# Side-chain swaps in a minibinder for Immunity protein 22

The target is Immunity protein 22 from Bacilli, possibly a single domain of it.

Target sequence: MADKNDVSLWLGNFSDKEALDKYVEVSYTEEGDSIPSQFEKDYKLGYYDRDLIERDWIPVKNKNIRELLEGFSYDEQLIPQFKNQETIYNSILLVYNYSYNKEEDKRISIVNQNYQINFVGVASYLDE

Starting binder: QEESEDELERRIEEAKAALEEAEEAEENSGDSGNPALKRRRKSLRRRLLKLRLRLFKVQQQSQ

Predicted structure:
Amino acid sequence: MADKNDVSLWLGNFSDKEALDKYVEVSYTEEGDSIPSQFEKDYKLGYYDRDLIERDWIPVKNKNIRELLEGFSYDEQLIPQFKNQETIYNSILLVYNYSYNKEEDKRISIVNQNYQINFVGVASYLDE
Amino acid sequence: QEESEDELERRIEEAKAALEEAEEAEENSGDSGNPALKRRRKSLRRRLLKLRLRLFKVQQQSQ
């Protein structure tokens, strides 16, 4: 039976793959307590399944959504739900089974001296 | 093909390990963008996602 699930998309610019990896990295103290990722802090994320983040860094920035999303789970279903971008990006970040469309303190764009990241939108897919 | 929660958790850990290996293999191959390695990573991503969805459904049904 097919299920409908939400996927939230961010696009950004990070200096290299390691920078993107560190952006979403959750670390732990020796006591086993988690330290939130910068991604979680930037967007004040509520509950989501950290195992369901998919991400890529590409060496040549692109604005074509098909090219940006190729290689992610259910990419053929997700691609038509987003538009080609006006800005070129090298970083793609998807959170599956999570809808970021929160009403109160929804942050869209974060820009600083180290990176740029933007919330693009929420799509859905059928698990067939 | 009904699976127990314990079996699903075991398969999830195996899928996570396999995905990590595929990511390392892709990184170690350099920046060539090897199509076979990319297809393997995509397949492993989808497998992990499906296993997580199955576990979620099993946990909801046991409530």

None of these binders has been made or tested, and all structures and binding effects are predictions.

## 1. K to R at position 16

K16, on the binder's first helix, rests against the target's loop residue D51 and forms a salt bridge with it. Predicted affinity after the swap is about the same as for the starting binder, which remains the working design. R16 keeps the salt bridge but loses the packing, suggesting that either positive side chain serves here.

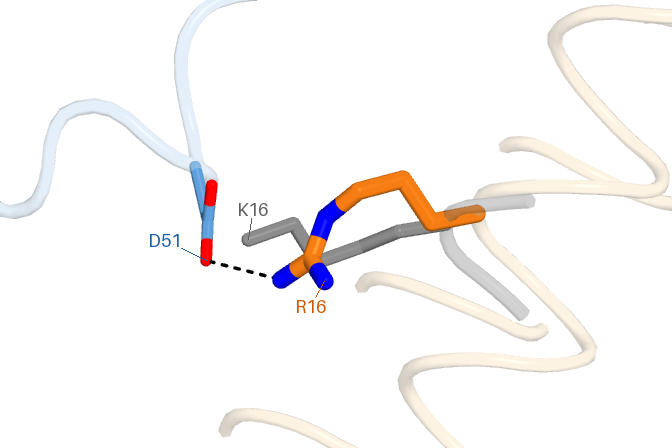
K to R at position 16 beside target D51, with the old side chain gray, the new one orange and target residues blue. Only one of the repeated predictions is pictured each time, with dashes for its possible hydrogen bonds; the text follows the consensus of the predictions, so the two can differ.

## 2. R to F at position 52

R52, on the binder's second helix, forms salt bridges with target D49 and D51 and lies against D51 and L52. In this model, F appears to leave the binder worse at binding. The mutant cannot be placed reliably on the target. A phenyl ring offers carboxylates neither charge nor hydrogen bonds, which probably explains the loss.

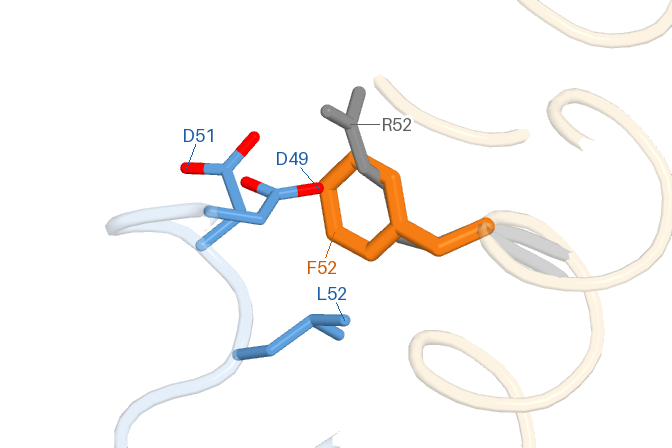
R to F at position 52, overlaid on the earlier pose, with target D49, D51 and L52.

## 3. L to A at position 49

The binder's L49, also on the second helix, nestles among target L52, Y74 and Y96. It would seem that the swap leaves predicted affinity far lower. No dependable pose emerges. A lone methyl group probably cannot reach across this hydrophobic patch, which draws on two loops and a strand.

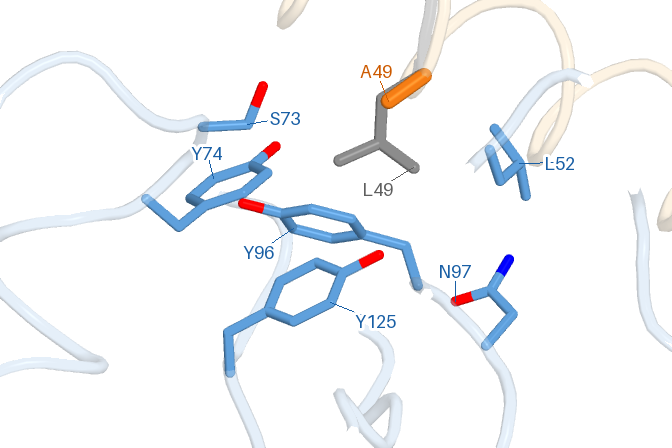
L to A at position 49, overlaid on the earlier pose, with target L52, S73, Y74, Y96, N97 and Y125.

## 4. R to Y at position 52

This swap replaces the binder arginine that pairs with target D49 and D51. The prediction flags affinity as down, and the mutant's placement is uncertain. Tyrosine can donate a hydrogen bond, but its neutral hydroxyl seems no more able than phenylalanine to stand in for a positive charge.

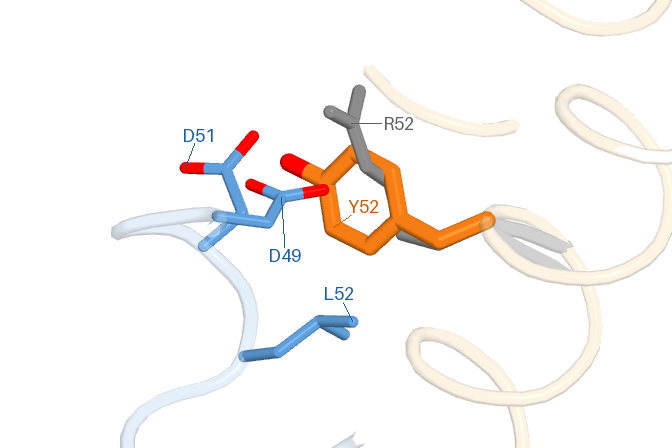
R to Y at position 52, overlaid on the earlier pose, with target D49, D51 and L52.

## 5. R to L at position 45

From the binder's second helix, R45 lies against target E54 and F72, forms a salt bridge with D56, and hydrogen-bonds to the backbone of R55 and G71. Grafting L onto the working design greatly loosens its predicted grip. The modelled arrangement becomes unreliable. Leucine is shorter and has no polar tip, so it presumably forfeits the links that tie R45 to both a strand and a loop.

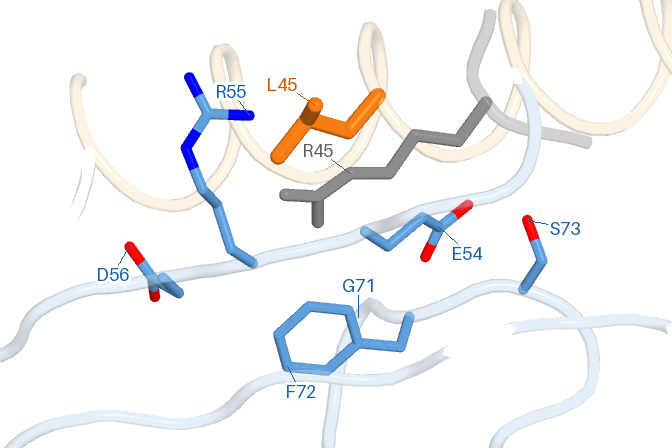
R to L at position 45, with target E54, R55, D56, G71, F72 and S73.

## 6. L to Y at position 49

Here an aromatic ring replaces the binder leucine that meets target L52, Y74 and Y96. The computed verdict is that the swap destabilizes binding. No clear pose is found, although the penalty is smaller than with alanine. Tyrosine supplies nonpolar surface, but its long, rigid shape may suit the space poorly.

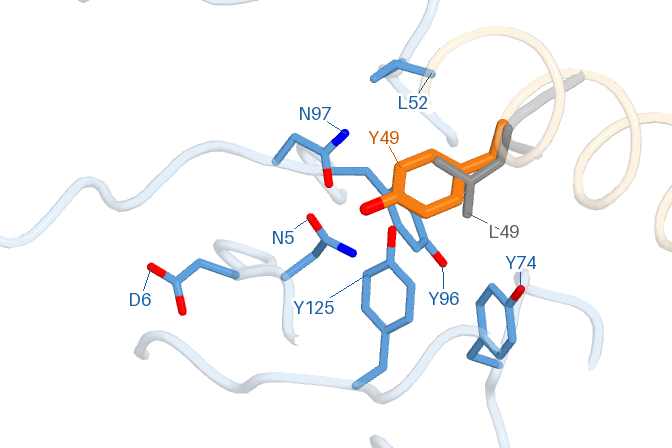
L to Y at position 49, overlaid on the earlier pose, with target N5, D6, L52, Y74, Y96, N97 and Y125.

## 7. R to K at position 45

The binder's R45 engages target E54, F72, D56 and the backbone of R55 and G71. With K in its place, predicted affinity falls sharply relative to the working design. The mutant's position on the target is doubtful. Since lysine keeps the charge yet suffers much as leucine does, the site probably depends on arginine's reach and its flat guanidinium group, which donates hydrogen bonds in several directions.

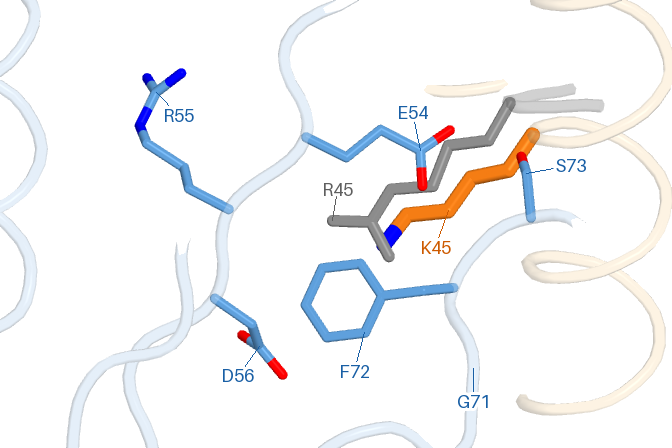
R to K at position 45, with target E54, R55, D56, G71, F72 and S73.

## 8. R to Q at position 41

One helical turn before R45, the binder's R41 forms its own salt bridge with D56 on a target strand. In this model, Q appears to make the binder a poorer partner. Its docking is too uncertain to assign contacts. Glutamine is polar but shorter and neutral, so the missing ion pair is the likely cause.

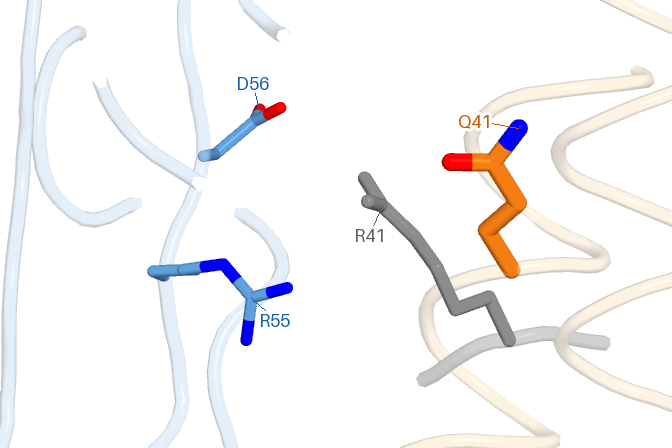
R to Q at position 41, with target R55 and D56.

## 9. K to F at position 50

K50, on the binder's second helix, only grazes target Y74, D127 and E128. The swap would seem to leave predicted affinity lower, and it yields no trustworthy pose. Such faint original contacts do not explain the result, though a bulky ring may be awkward at this acidic edge.

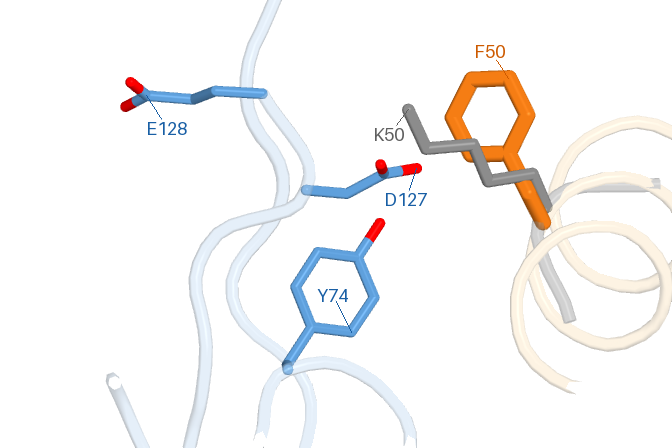
K to F at position 50, overlaid on the earlier pose, with target Y74, D127 and E128.

## 10. R to E at position 52

This swap reverses the charge of the binder residue paired with target D49 and D51. Computed affinity is marked down, and the complex is poorly defined. Glutamate should repel both aspartates. Yet the loss is of the same order as with F and Y, so the common cause is probably removal of the arginine.

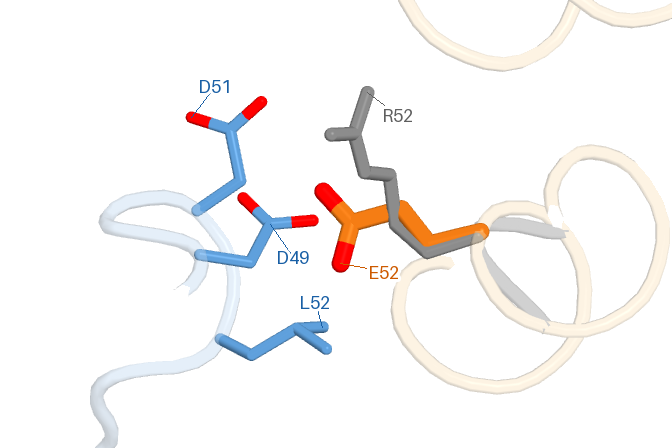
R to E at position 52, overlaid on the earlier pose, with target D49, D51 and L52.

## 11. L to F at position 49

The binder's L49 sits against target L52, Y74 and Y96. Putting F there loosens the working design's predicted grip, and leaves the binding geometry unresolved. Phenylalanine lacks tyrosine's hydroxyl but fares similarly, which points to the size or shape of the ring as the difficulty.

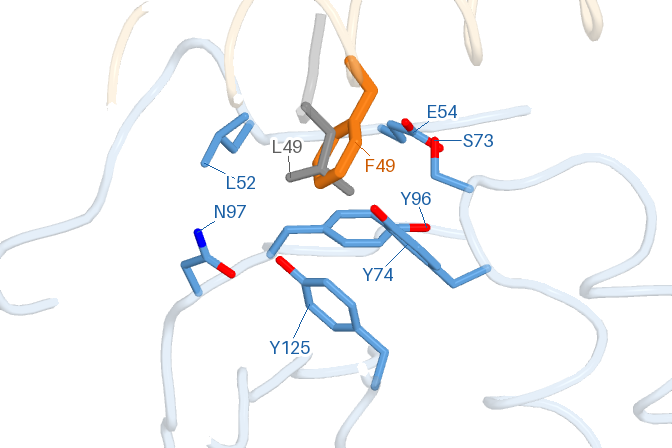
L to F at position 49, with target L52, E54, S73, Y74, Y96, N97 and Y125.

## 12. L to V at position 49

This swap shortens the binder side chain that contacts target L52, Y74 and Y96. The verdict of the prediction is strongly destabilizing for binding. The mutant finds no convincing placement. Like alanine, valine probably falls short of the patch, and its branching near the backbone is also less comfortable in a helix.

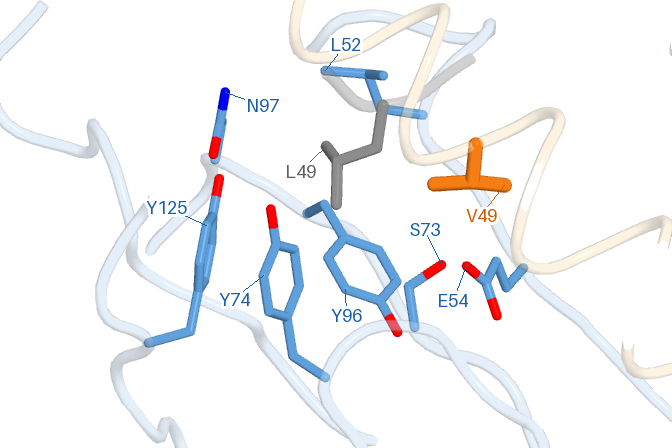
L to V at position 49, with target L52, E54, S73, Y74, Y96, N97 and Y125.

## 13. R to W at position 46

R46, on the binder's second helix, makes a backbone hydrogen bond with the target's loop residue S73. Following the swap, predicted affinity decreases against the working design, and the pose cannot be trusted. The original contact does not account for this, but the broad indole ring may crowd the loop.

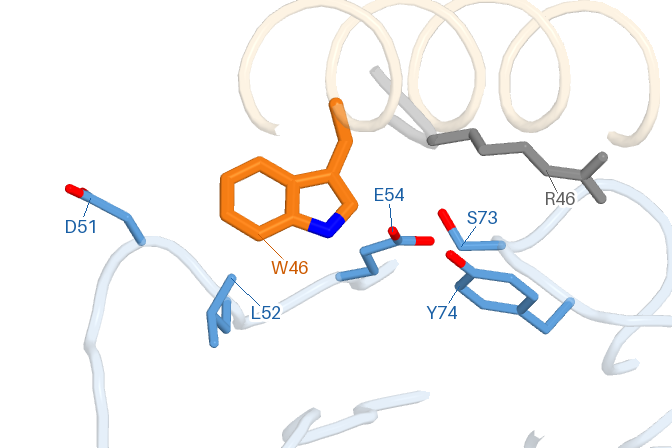
R to W at position 46, with target D51, L52, E54, S73 and Y74.

## 14. L to E at position 49

A carboxylate now replaces the binder's hydrocarbon contact with target L52, Y74 and Y96. The mutant appears worse at binding in this model, with no settled pose. Burying a charge is costly, yet glutamate does less harm than alanine or valine. Reach may therefore matter especially here, with leucine combining suitable length, shape and hydrophobicity.

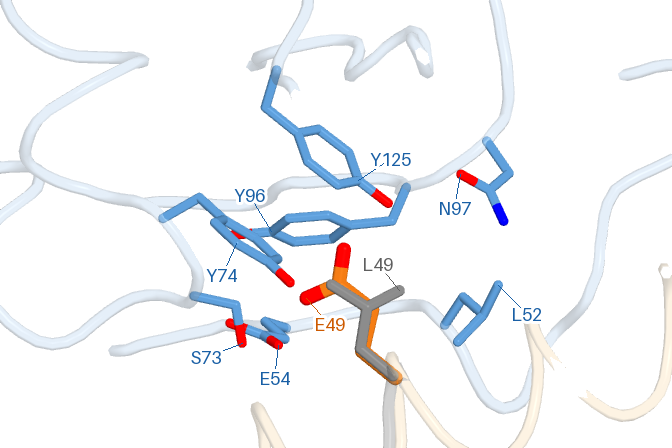
L to E at position 49, overlaid on the earlier pose, with target L52, E54, S73, Y74, Y96, N97 and Y125.

## 15. R to K at position 46

The binder's R46 is linked to target S73 by a backbone hydrogen bond. It would seem that K leaves predicted affinity far higher, and this mutant becomes the working design. K46 keeps the hydrogen bond and adds packing against target Y74. A slim, flexible chain may settle beside the loop more easily than guanidinium or indole, although the added contact hardly explains so large a gain.

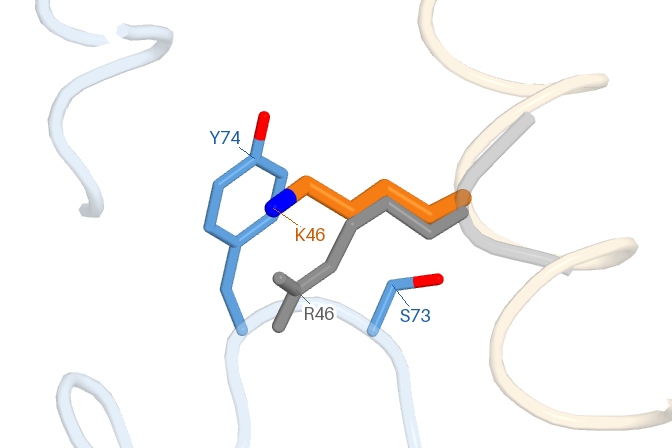
R to K at position 46, with target S73 and Y74.

## 16. R to F at position 41

In the working design, now carrying K46, R41 still pairs with target D56. The swap sends the affinity prediction down. F41 merely brushes target G71, the binder's R45 also loses its bridge to D56, and binder E27 comes close to the like-charged target D21. Together with the glutamine result, this suggests that R41 helps hold the neighboring charge network in place.

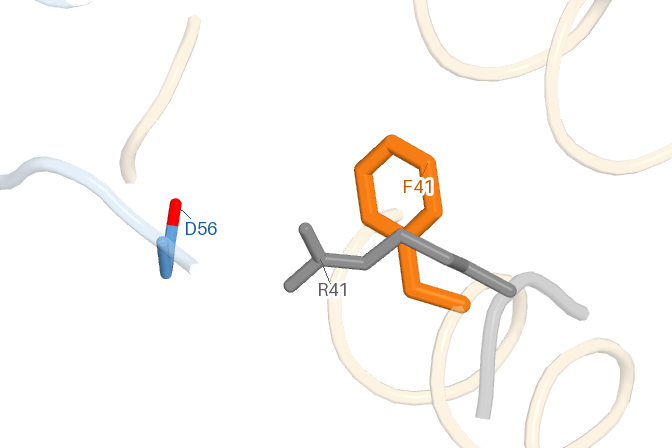
R to F at position 41, with target D56.

## 17. K to Y at position 42

K42, on the binder's second helix, touches target G71 and forms a salt bridge with the helical residue D75. Grafting Y into this position improves the predicted grip, and the mutant becomes the working design.

Y42 gives up the bridge and lies against target E70 and G71, and the pose shifts. Binder K46 trades its hydrogen bond to S73 for packing along target G71, F72 and S73, while binder K16 loses hold of D51. Glycine leaves the loop backbone exposed, which may offer the ring a flat resting place, but the gain could equally come from the repositioning.

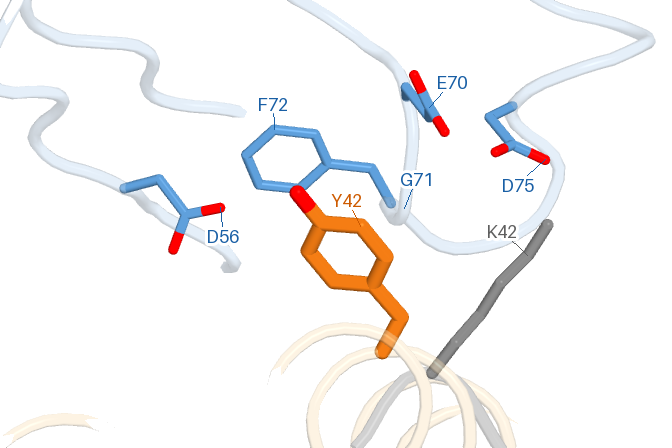
K to Y at position 42, with target D56, E70, G71, F72 and D75.

## 18. K to L at position 50

In the current working design, binder K50 leans on target Y74. The computed verdict on L is roughly neutral for binding, so K50 stays. L50 makes only glancing contact with Y74, and binder R45 loses a salt bridge to target E54. Charge at position 50 seems dispensable in this design. The earlier loss with F may reflect its bulk or the different design it was tried in.

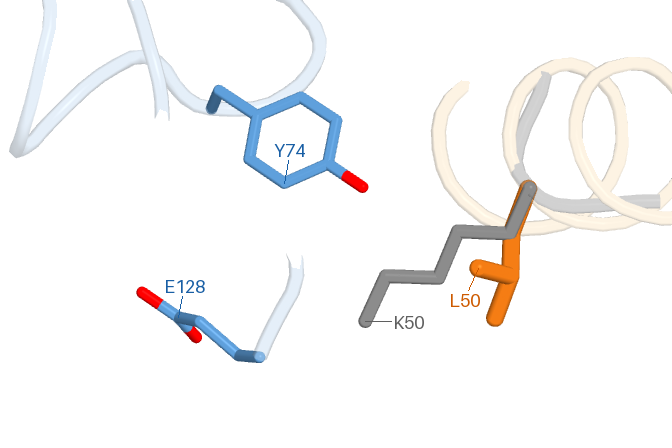
K to L at position 50, with target Y74 and E128.

## 19. Q to R at position 61

Q61, near the end of the binder's second helix, has no lasting contact with the target. Predicted affinity is essentially maintained after the swap, and the working design is unchanged. R61 finds no steady partner either, so its charge is probably too remote to matter.

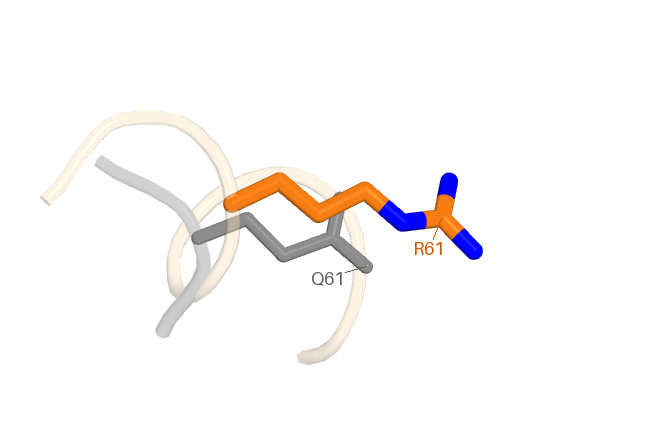
Q to R at position 61, with no target residue near enough to be drawn.

## What the target wants from a binder

The best design carries two swaps, R to K at position 46 and K to Y at position 42. It is predicted to bind far better than the starting binder, and its interface is modelled with confidence.

Final binder: QEESEDELERRIEEAKAALEEAEEAEENSGDSGNPALKRRRYSLRKRLLKLRLRLFKVQQQSQ

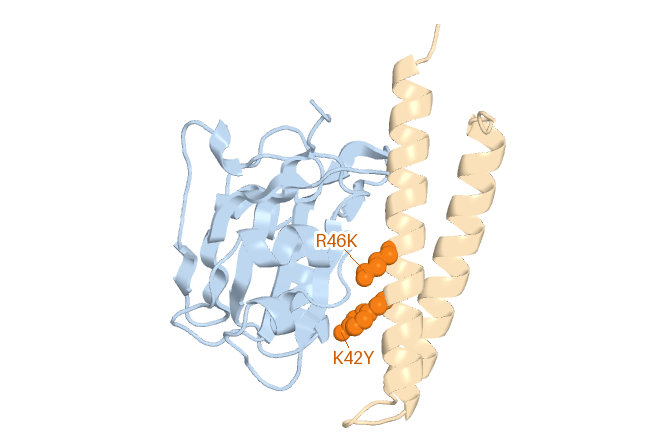
The whole final complex, with the target pale blue, the binder pale orange and the side chains that differ from the start as orange spheres.

The predictions favor a binder whose second helix presents a hydrophobic center flanked by positive charges. Positions 45 and 49 are the most sensitive. R45 forms salt bridges with target E54 and D56, rests on F72 and hydrogen-bonds to the backbone of R55 and G71, and even lysine is no substitute. L49 meets target L52, S73, Y74 and Y96, and is preferred to smaller, aromatic or acidic side chains.

Arginine is also favored at binder position 41, facing target D56, and at position 52, which in the final pose packs against target D51 and hydrogen-bonds to its backbone. The preference at 52 was explored only in the starting binder. Along the target loop from E70 to Y74, the predictions favor a tyrosine ring at position 42 and a slender lysine at 46, which also reaches target D75.

Binder L53 adds packing against target L52, Y74 and Y125, while binder E27 and K57 pair with target K17 and D127, but none of these was varied. Positions 16 and 61 tolerate arginine, and position 50 tolerates leucine. The predictions argue against shrinking L49, replacing the arginines at 41, 45 or 52, and placing bulky rings at 46, 49 or 50.